# Interface Swaps in a Minibinder for a Bacterial SpoVR-like Family Protein

A phenylalanine stands out in the middle of this binding site. It lies on a long helix of the target, a bacterial SpoVR-like family protein, and several side chains of the starting binder were modelled against it. Acidic residues sit nearby, so the site offers both grease and negative charge.

Target sequence: MQTAAQVVAFWNEAGPAKWFARDDAFDARFRALFLEEHHAAASRAREHWLSTAEGALALMLLLDQFPRNCFRGTAHSYATDGLARHYAMRAVEEGLDLELLPKLRAFIYLPFEHSEELQDQDRSVAMFDVLGDKQYLQFAELHRDIIRRFGRFPHRNAVLGRMTTMEEMDFLAEGGFAG

Starting binder, 64 residues: SVIDLGLTPEQMKRAMKWYKDWLKARGADPSIFDNIDNLSPEEMENLMLEIARFYNEFLADIDD

Predicted structure:
């Protein structure tokens, strides 16, 4: 059994190199420590964690980040995205995001950046614009560009069993906007 | 010193090219890529993390 504080401490101590680049040893450690808590969060057994900013952040890490790190190359990478967005919206409505330092606050907003719904993409860009970090905003805008163009993320099609359109195939083969 | 980001030189080069092209397409300023040799160690580390993030987010699932 892990606590919200242990989830957040693990992530915060790892730093940007582990947050944004693939590291198989880090992913193995993340899985070993928190797989049980991921399943508990996924079954909605940790909703009481939304009473604090730290608990809200822990839920985002377990539902949005954990599957991406620990289930790479599978449909399960995205399986809890909807629940993560639901909790992220609740956290923002309660102002819990604002209690976090900006570098950690970003992880409350990433579930919106990861959404295939344009409305969520607009929320993501607005939130990262307010956050004031140029790099985070740039990535939010990159994600929204894809959803504006295709209505979904084509790079997910294979693992989600979705037929790739010709335009999406060209995008995947040529890096999107490369002429 | 460059931290280990888990990318081969070829993956890094492709990620840099695609990311630069994407920034150009949206009207963003890609000039940092024209001045890589003049970057401070901190600026270089930040750029490498940015490129690694781009690779991980958009390219890793396309590569074998």
């Amino acid at each position: 059994m892990q606590t919200a504080a242990q989830v957040v401490a693990f992530w915060n101590e790892a730093g940007p190199a582990k947050w944004f680049a693939r590291d198989d040893a880090f992913d193995a450690r993340f899985r070993a420590l928190f797989l049980e808590e991921h399943h508990a969060a996924a079954s909605r057994a940790r909703e009481h964690w939304l009473s604090t900013a730290e608990g809200a952040l822990a839920l985002m890490l377990l539902l949005d980040q954990f599957p991406r790190n620990c289930f790479r190359g599978t449909a399960h990478s995205y399986a809890t995205d909807g629940l993560a967005r639901h909790y992220a919206m609740r956290a923002v409505e309660e102002g819990l995001d604002l209690e976090l330092l900006p570098k950690l606050r970003a992880f409350i907003y990433l579930p919106f950046e990861h959404s295939e719904e344009l409305q969520d993409q607009d929320r993501s860009v607005a939130m990262f614009d307010v956050l004031g970090d140029k790099q985070y905003l740039q990535f939010a805008e990159l994600h929204r560009d894809i959803i504006r163009r295709f209505g979904r993320f084509p790079h997910r099609n294979a693992v989600l069993g979705r037929m790739t359109t010709m335009e999406e195939m060209d995008f995947l083969a040529e890096g999107g906007f490369a002429g | 010193s460059v931290i280990d980001l888990g990318l081969t030189p070829e993956q890094m080069k492709r990620a840099m090219k695609w990311y630069k092209d994407w920034l150009k397409a949206r009207g963003a300023d890609p000039s940092i890529f024209d001045n890589i040799d003049n970057l401070s160690p901190e600026e270089m580390e930040n750029l490498m993390l940015e490129i690694a993030r781009f690779y991980n987010e958009f390219l890793a699932d396309i590569d074998d």

That phenylalanine is the target's Phe139. Its helix also supplies Gln135, Gln138, Glu141, Leu142, His143, Asp145 and Ile146. Around it lie Pro16, Ala17 and Phe20 on one helix, Glu113 on another, His155 on a third, and a loop running from Gly175 to Ala178.

The binder met this surface mainly with helices 1 and 3. In helix 1, Arg26 formed salt bridges with the target's Glu141 and Asp145, while Trp22 covered Leu142 and Phe177. In helix 3, Arg53 paired with Glu113, and Phe58 filled a pocket lined by Phe139, Leu142, His143, Ile146 and His155.

Structures and outcomes alike were computed: each verdict rests on a modelled rating of the interface, not on a measured affinity. Each mutant was compared with the parent sequence, meaning the best design up to that point.

## 1. R53Y

Arg53, in helix 3 of the binder, lay against the target's Phe20 and Phe139 and formed a salt bridge with Glu113. This swap replaced it with tyrosine. The mutant was predicted to be strongly deleterious, and the parent sequence was kept. The model gave no dependable placement for Tyr53, so its new contacts could not be read. A likely reason is charge: tyrosine is neutral and cannot replace arginine's salt bridge to an acid.

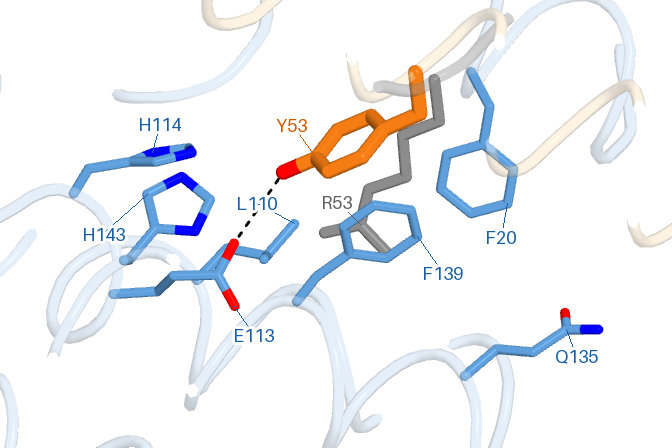
Close-up of R53Y with target residues Phe20, Glu113, Phe139 and His143 among those drawn; the old side chain is gray, the new one orange and the target's residues blue. Only one of the repeated predictions is pictured each time, with dashes for its possible hydrogen bonds; a bond that most other predictions lack is treated as absent in the text.

## 2. W22Y, R53Y and D61P

Three swaps were made together. In helix 1, Trp22 touched the target's Leu142 and Phe177 and hydrogen-bonded to Asp145. In helix 3, Arg53 held its salt bridge to Glu113, and Asp61 hydrogen-bonded to Tyr78.

By the model, this mutant was far less likely to bind, and the parent stayed in place. Tyr22 kept its predecessor's contacts and added a hydrogen bond to the backbone of Leu142. Tyr53 hydrogen-bonded to Glu113 and touched Phe20, Phe139 and His143, while Pro61 met His155. Arg26 lost its salt bridge to Asp145. The missing positive charge at position 53 may have contributed, but the three swaps cannot be separated here.

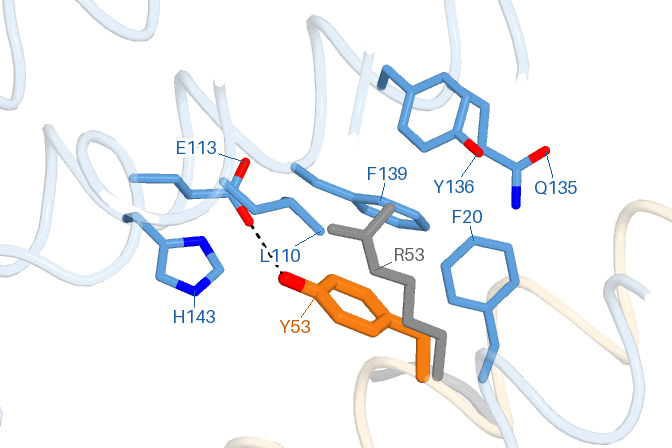
Close-up of R53Y in the triple mutant, with target residues Phe20, Glu113, Phe139 and His143 among those drawn.

## 3. R26D, A52W and F58V

Arg26 formed salt bridges with the target's Glu141 and Asp145. Ala52, in helix 3, only grazed Phe20 and Ala21, and Phe58 filled its pocket around Phe139 and Ile146. The swaps introduced an acid, a large aromatic residue and a smaller aliphatic one, respectively.

The combination was predicted to destabilize the complex severely, so the parent was retained. None of the three new side chains had a trustworthy position. Aspartate at position 26 would probably repel the two target acids that arginine had attracted, though the fault cannot be assigned to one swap.

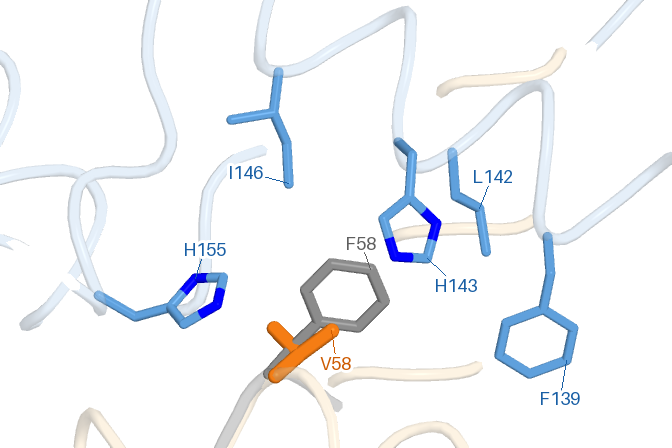
Close-up of F58V, laid onto the earlier design's pose, with target residues Phe139, Leu142, His143, Ile146 and His155.

## 4. F58I, D61A and I62L

All three swaps fell near the end of helix 3. Phe58 filled the same pocket as before, Asp61 hydrogen-bonded to the target's Tyr78, and Ile62 rested against Leu172.

A strongly deleterious effect was predicted, and the parent sequence did not change. The new contacts could not be read with confidence. Isoleucine is greasy but lacks phenylalanine's broad ring, which may have left the pocket less well filled. Alanine also cannot make a side-chain hydrogen bond, so more than one swap could have contributed.

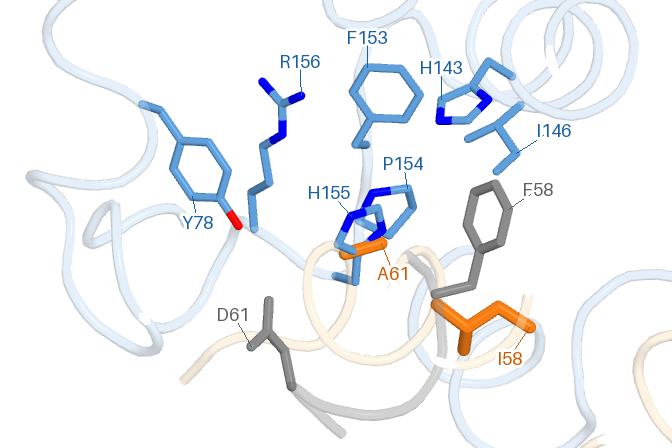
Close-up of F58I and D61A, laid onto the earlier design's pose, with target residues Tyr78, His143, Ile146 and His155 among those drawn.

## 5. W18L

Trp18, in helix 1, lay over the target's Gly175 and Gly176. This single swap replaced it with leucine, which is smaller but still nonpolar.

The mutant was predicted to be beneficial and became the new parent sequence. Leu18 kept contact with Gly175 alone. Its neighbor Trp22 now touched Gly175 as well and hydrogen-bonded to that residue's backbone, although Asp21 lost its contact with Ala178 and Phe54 lost Leu142. The smaller side chain probably eased crowding along the glycine loop.

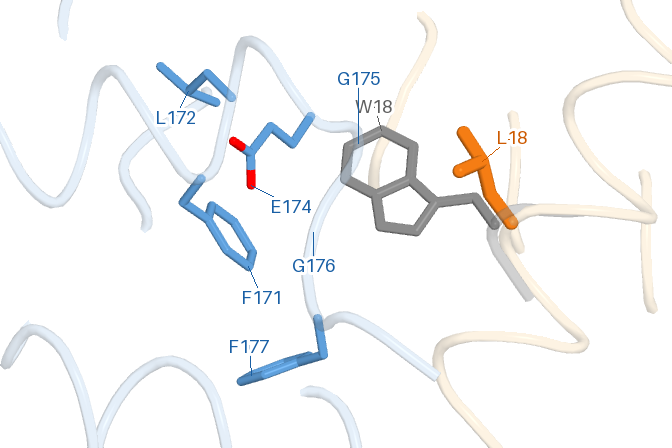
Close-up of W18L with target residues Phe171, Leu172, Glu174, Gly175, Gly176 and Phe177.

## 6. D21N, R26K and R53Y

In the new parent, Asp21 had no steady contact with the target. Arg26 bridged Glu141 and Asp145, and Arg53 bridged Glu113. The swaps made position 21 neutral, kept a positive charge at 26 and removed the one at 53.

By the model, this mutant was much less likely to bind, and the parent was kept. Asn21 only skimmed Phe177 and Ala178. Lys26 retained the salt bridge to Glu141 but not the one to Asp145, and Tyr53 held a hydrogen bond to Glu113. Trp22 lost its contacts with Ile146 and Phe171. Weaker charge pairing is a plausible cause, but the swaps were not tested apart here.

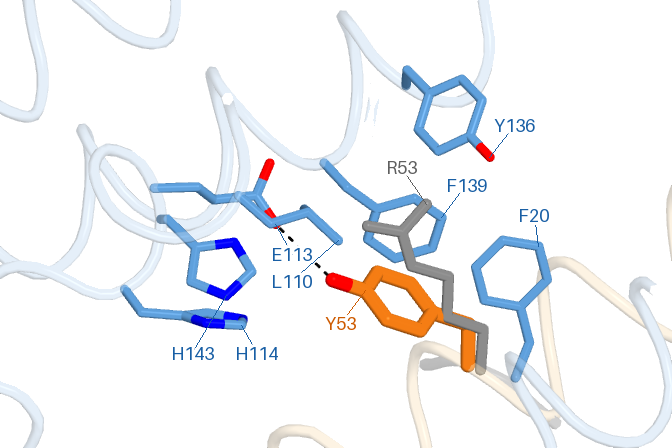
Close-up of R53Y in the triple mutant, with target residues Phe20, Glu113, Phe139 and His143 among those drawn.

## 7. W22Y

Since the change at position 18, Trp22 had covered a broad patch of the target: Leu142, Ile146, Phe171, Gly175, Gly176 and Phe177. It also hydrogen-bonded to the backbone of Gly175. Here it alone was swapped for tyrosine.

The swap was predicted to be deleterious, and the parent stayed as it was. Tyr22 touched only Leu142 and Phe177, though it did hydrogen-bond to Asp145. Phe54 gained contacts with the same two target residues. In this setting, tyrosine's smaller ring probably covered too little of the greasy patch.

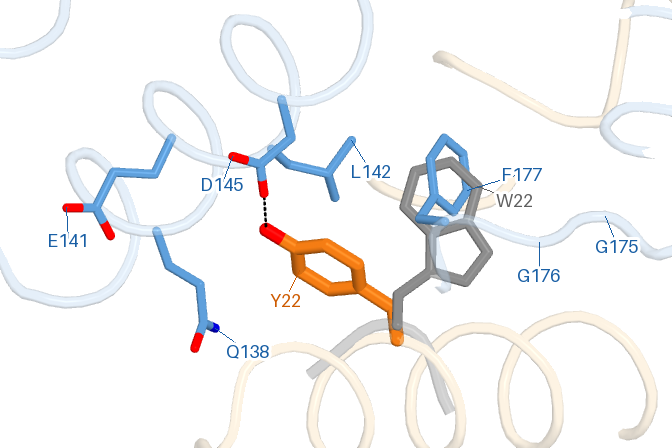
Close-up of W22Y with target residues Gln138, Leu142, Asp145, Gly175 and Phe177 among those drawn.

## 8. Y19W

Tyr19, in helix 1, hydrogen-bonded to the target's Gln138 and rested against Phe139. The swap to tryptophan gave it a larger aromatic side chain.

The complex was predicted to be strongly destabilized, leaving the parent unchanged. Trp19 still met Phe139 but lost the hydrogen bond to Gln138. Nearby, Trp22 gave up Ile146, Phe171 and its hydrogen bond to the Gly175 backbone. Two bulky tryptophans so close in sequence may have competed for space.

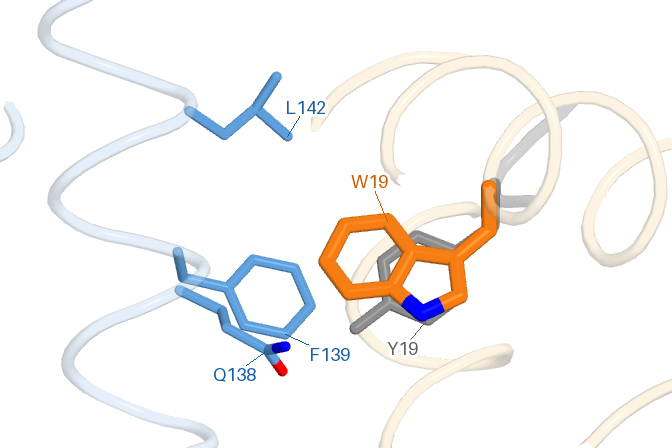
Close-up of Y19W with target residues Gln138, Phe139 and Leu142.

## 9. L18F, L23F and R53F

Leu18 touched the target's Gly175, and Leu23, also in helix 1, touched Gln138. Arg53 formed its usual salt bridge with Glu113. All three became phenylalanine.

The model judged the result strongly deleterious, and the parent sequence held. No reliable contacts emerged for any of the new rings. The loss of charge at position 53 and the added bulk in helix 1 are both reasonable suspects, and this mutant does not separate them.

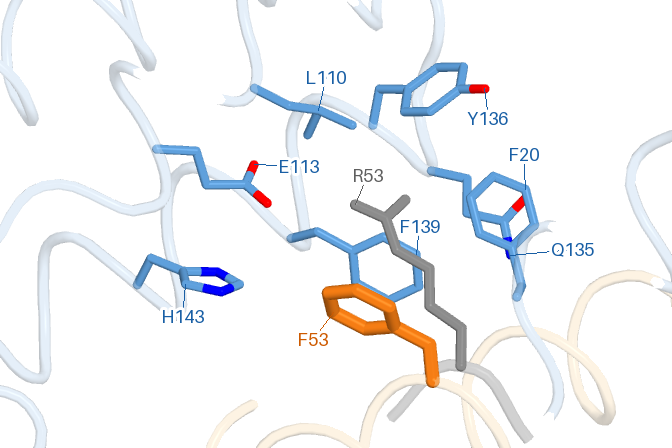
Close-up of R53F with target residues Phe20, Glu113, Gln135 and Phe139 among those drawn.

## 10. Y19W, W22Y and D61P

This mutant combined three swaps. Tyr19 hydrogen-bonded to the target's Gln138 and touched Phe139. Trp22 spread across Leu142, Phe171 and the glycine loop, and Asp61 hydrogen-bonded to Tyr78.

The combination was predicted to stabilize the complex, and it became the new parent sequence. Trp19 now met Gln138, Phe139 and Leu142. Tyr22 hydrogen-bonded to Asp145 and to the backbone of Leu142 while touching Leu142 and Phe177, and Pro61 rested against His155. The smaller Tyr22 may have made room for Trp19. Y19W and W22Y had each been unfavorable alone, whereas D61P was never tested alone, so the gain belongs to the set.

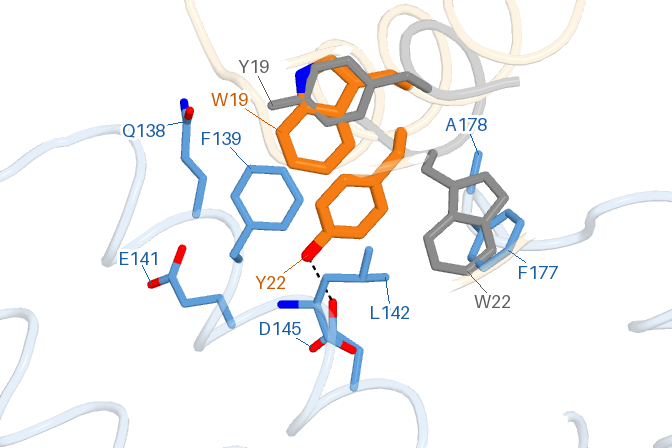
Close-up of Y19W and W22Y with target residues Gln138, Phe139, Leu142, Asp145 and Phe177 among those drawn.

## 11. Y22Q

In the new parent, Tyr22 touched the target's Leu142 and Phe177 and hydrogen-bonded to Asp145 and the Leu142 backbone. Glutamine took its place.

By the model, the mutant was far less likely to bind, and the parent was retained. Gln22 still reached Leu142 and Phe177, but both hydrogen bonds were gone. Glutamine is polar and has no aromatic ring, which probably made it a poorer partner for these greasy residues.

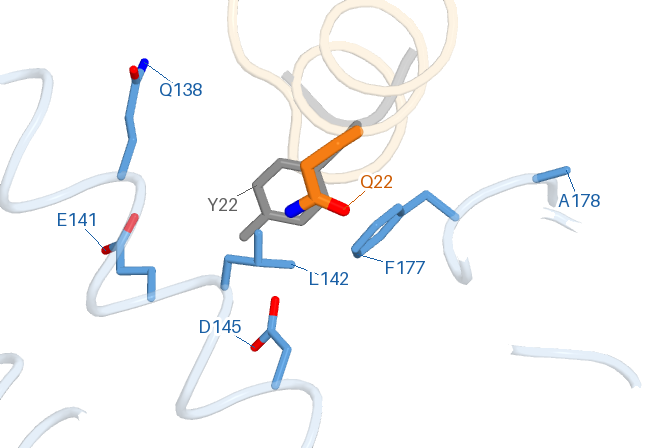
Close-up of Y22Q with target residues Gln138, Leu142, Asp145 and Phe177 among those drawn.

## 12. R53L

Arg53 touched the target's Phe20 and Phe139, formed a salt bridge with Glu113, and shared a backbone-to-backbone hydrogen bond with Phe20. The swap to leucine kept a nonpolar chain but removed the charge.

The effect was predicted to be deleterious, so the parent remained. Leu53 still lay against both phenylalanines, but its links to Glu113 and the Phe20 backbone disappeared. With the greasy contacts preserved, the lost salt bridge is the likeliest reason.

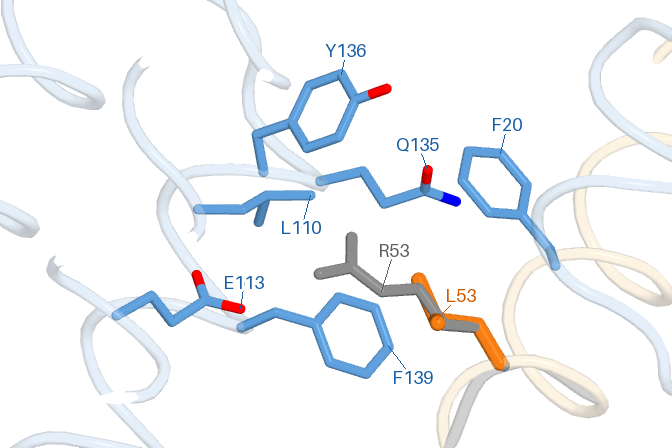
Close-up of R53L with target residues Phe20, Glu113, Gln135 and Phe139 among those drawn.

## 13. R53Y

The same arginine was next swapped for tyrosine, this time in the parent carrying Trp19 and Tyr22.

This mutant too was less likely to bind, by the model, and the parent was kept. Tyr53 preserved nearly everything: contact with Phe20 and Phe139, the backbone hydrogen bond to Phe20, and a hydrogen bond to Glu113. What it lacked was positive charge, which suggests that a neutral hydrogen bond did not fully replace the salt bridge. Phe58 also lost its contact with Phe139.

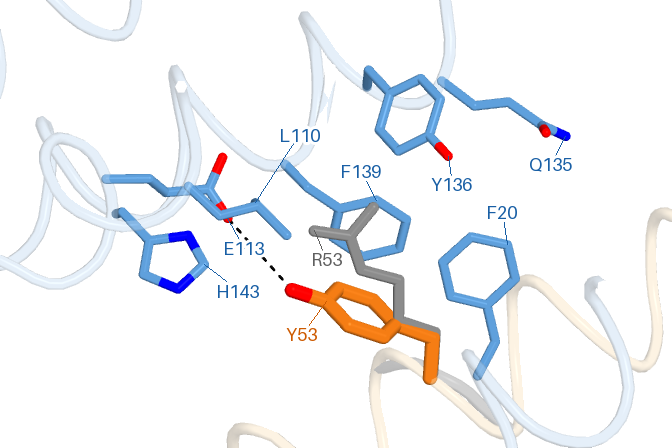
Close-up of R53Y in the later parent, with target residues Phe20, Glu113, Phe139 and His143 among those drawn.

## 14. L5V

Leu5, in a loop near the start of the binder, rested against the target's Ala21. Valine is slightly smaller and equally nonpolar.

The swap was predicted to be essentially neutral, and the parent was not replaced. Val5 kept the contact with Ala21. Elsewhere, Ala52 gained contact with Ala21, while Phe58 lost Phe139. A small, greasy contact was probably served about equally well by either side chain.

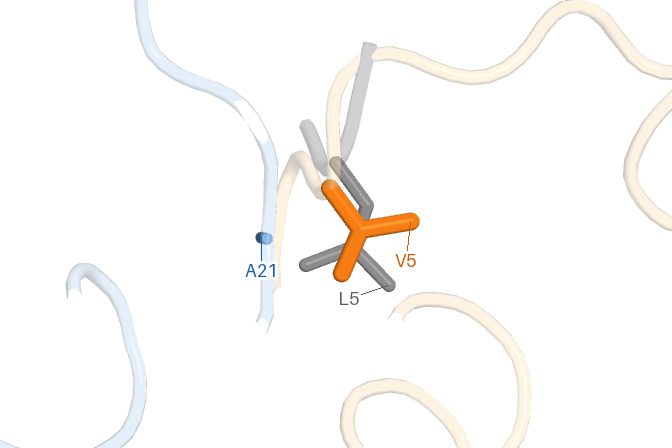
Close-up of L5V with target residue Ala21.

## 15. D21N

Asp21 made only a glancing contact with the target's Ala178. Asparagine is nearly the same size but carries no charge.

Even so, the mutant was predicted to be strongly deleterious, and the parent stood. The model offered no firm position for Asn21. Such a slight contact does not explain so large an effect, and the cause remains open.

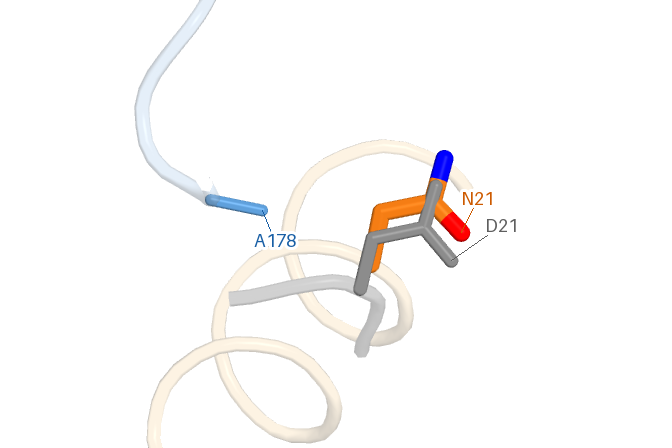
Close-up of D21N, laid onto the earlier design's pose, with target residue Ala178.

## 16. A52S, R53D and L59I

Ala52 skimmed the target's Phe20 and Ala21, Arg53 held Glu113, and Leu59 touched Phe177. All three positions, in helix 3, were changed at once.

A severe destabilization of the complex was predicted, and the parent sequence was unchanged. The new side chains could not be placed with confidence. Aspartate at position 53 would set one negative charge near another, Glu113, which probably hurt; the shares of the other two swaps are unknown.

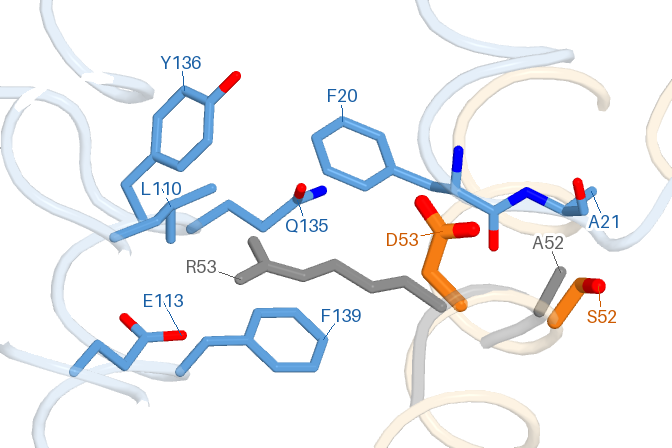
Close-up of A52S and R53D, laid onto the earlier design's pose, with target residues Phe20, Ala21, Glu113 and Phe139 among those drawn.

## 17. Y22W, R26K and E50Q

Tyr22 hydrogen-bonded to the target's Asp145 and the Leu142 backbone, Arg26 bridged Glu141 and Asp145, and Glu50 lay against Gln135 and Phe139. The swaps restored tryptophan at 22, kept a positive charge at 26 and neutralized 50.

This mutant was predicted to be strongly deleterious, and the parent was retained. Trp22 touched more residues, including Gln138 and Glu141, but lost the Leu142 backbone hydrogen bond. Trp19 lost Gln138 and Leu142, Lys26 bridged only Asp145, and Gln50 no longer met Phe139. Crowding between the two tryptophans may have returned, although the other swaps could also have contributed.

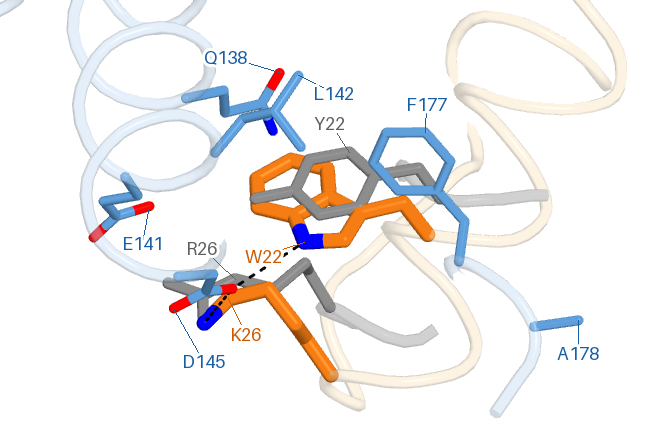
Close-up of Y22W and R26K with target residues Gln138, Glu141, Leu142, Asp145 and Phe177 among those drawn.

## 18. R26A, E50K and F58H

Arg26 held its two target acids, Glu50 touched Gln135 and Phe139, and Phe58 lay among Phe139, Leu142, His143, Ile146, His155 and Phe177. The swaps removed one charge, reversed another and put a polar ring in the greasy pocket.

By the model, binding became far less likely, and the parent was kept. No new contact could be read reliably. Alanine cannot form arginine's salt bridges, and histidine is smaller and more polar than phenylalanine; either change may have hurt, but the mutant does not show which mattered most.

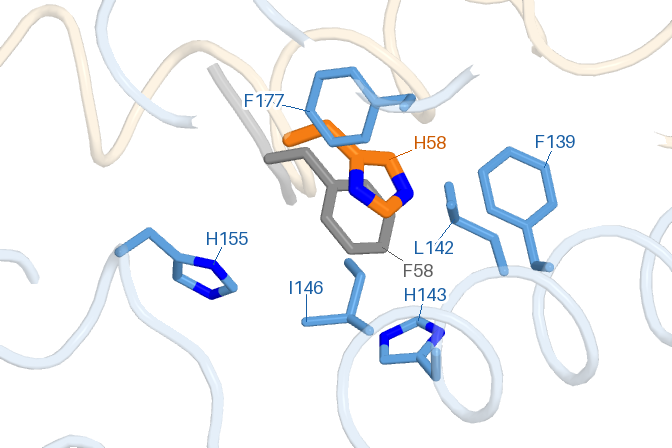
Close-up of F58H, laid onto the earlier design's pose, with target residues Phe139, Leu142, His143, Ile146, His155 and Phe177.

## The best design

The best design overall was the parent sequence set by the Y19W, W22Y and D61P mutant, which also carried W18L. It was predicted to be far better than the starting binder.

Best binder: SVIDLGLTPEQMKRAMKLWKDYLKARGADPSIFDNIDNLSPEEMENLMLEIARFYNEFLAPIDD

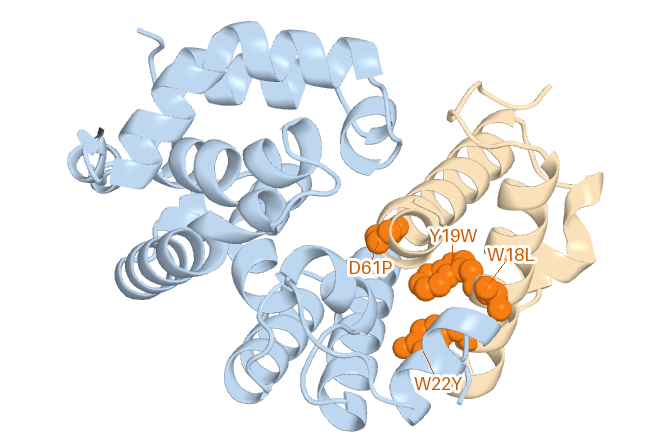
The whole final complex, with the target in pale blue, the binder in pale orange and the side chains that differ from the start as orange spheres.

## What this target wants from a binder

The predictions favor a positive charge facing the target's Glu113. Arginine at position 53 met that need while also touching Phe20 and Phe139. Tyrosine and leucine were unfavorable there as single swaps; phenylalanine and aspartate appeared only in unfavorable combinations. Arginine at position 26 is similarly favored opposite Glu141 and Asp145, but with more doubt, because lysine, alanine and aspartate were never tested there alone.

Around Phe139 and Leu142, the predictions favor aromatic side chains that fit together. Tryptophan at 19 with tyrosine at 22 did well in a set that included proline at 61, whereas each of the first two swaps was unfavorable alone. These positions are best designed as a pair, and glutamine at 22 is best avoided. Proline at 61 has no separate verdict.

Phenylalanine at 58 is the favored filler for the neighboring pocket. Valine, isoleucine and histidine all came in unfavorable groups, so the case for it is suggestive rather than isolated. Beside Gly175, leucine at 18 was favored over tryptophan. Near Ala21, either leucine or valine at position 5 appeared acceptable.

Aspartate at 21 is worth keeping, even though its contacts do not explain why. Overall, the predictions favor matching the target's acids with arginine, covering its greasy surface with well-fitted nonpolar and aromatic side chains, and avoiding both added negative charge near those acids and unneeded bulk in helix 1.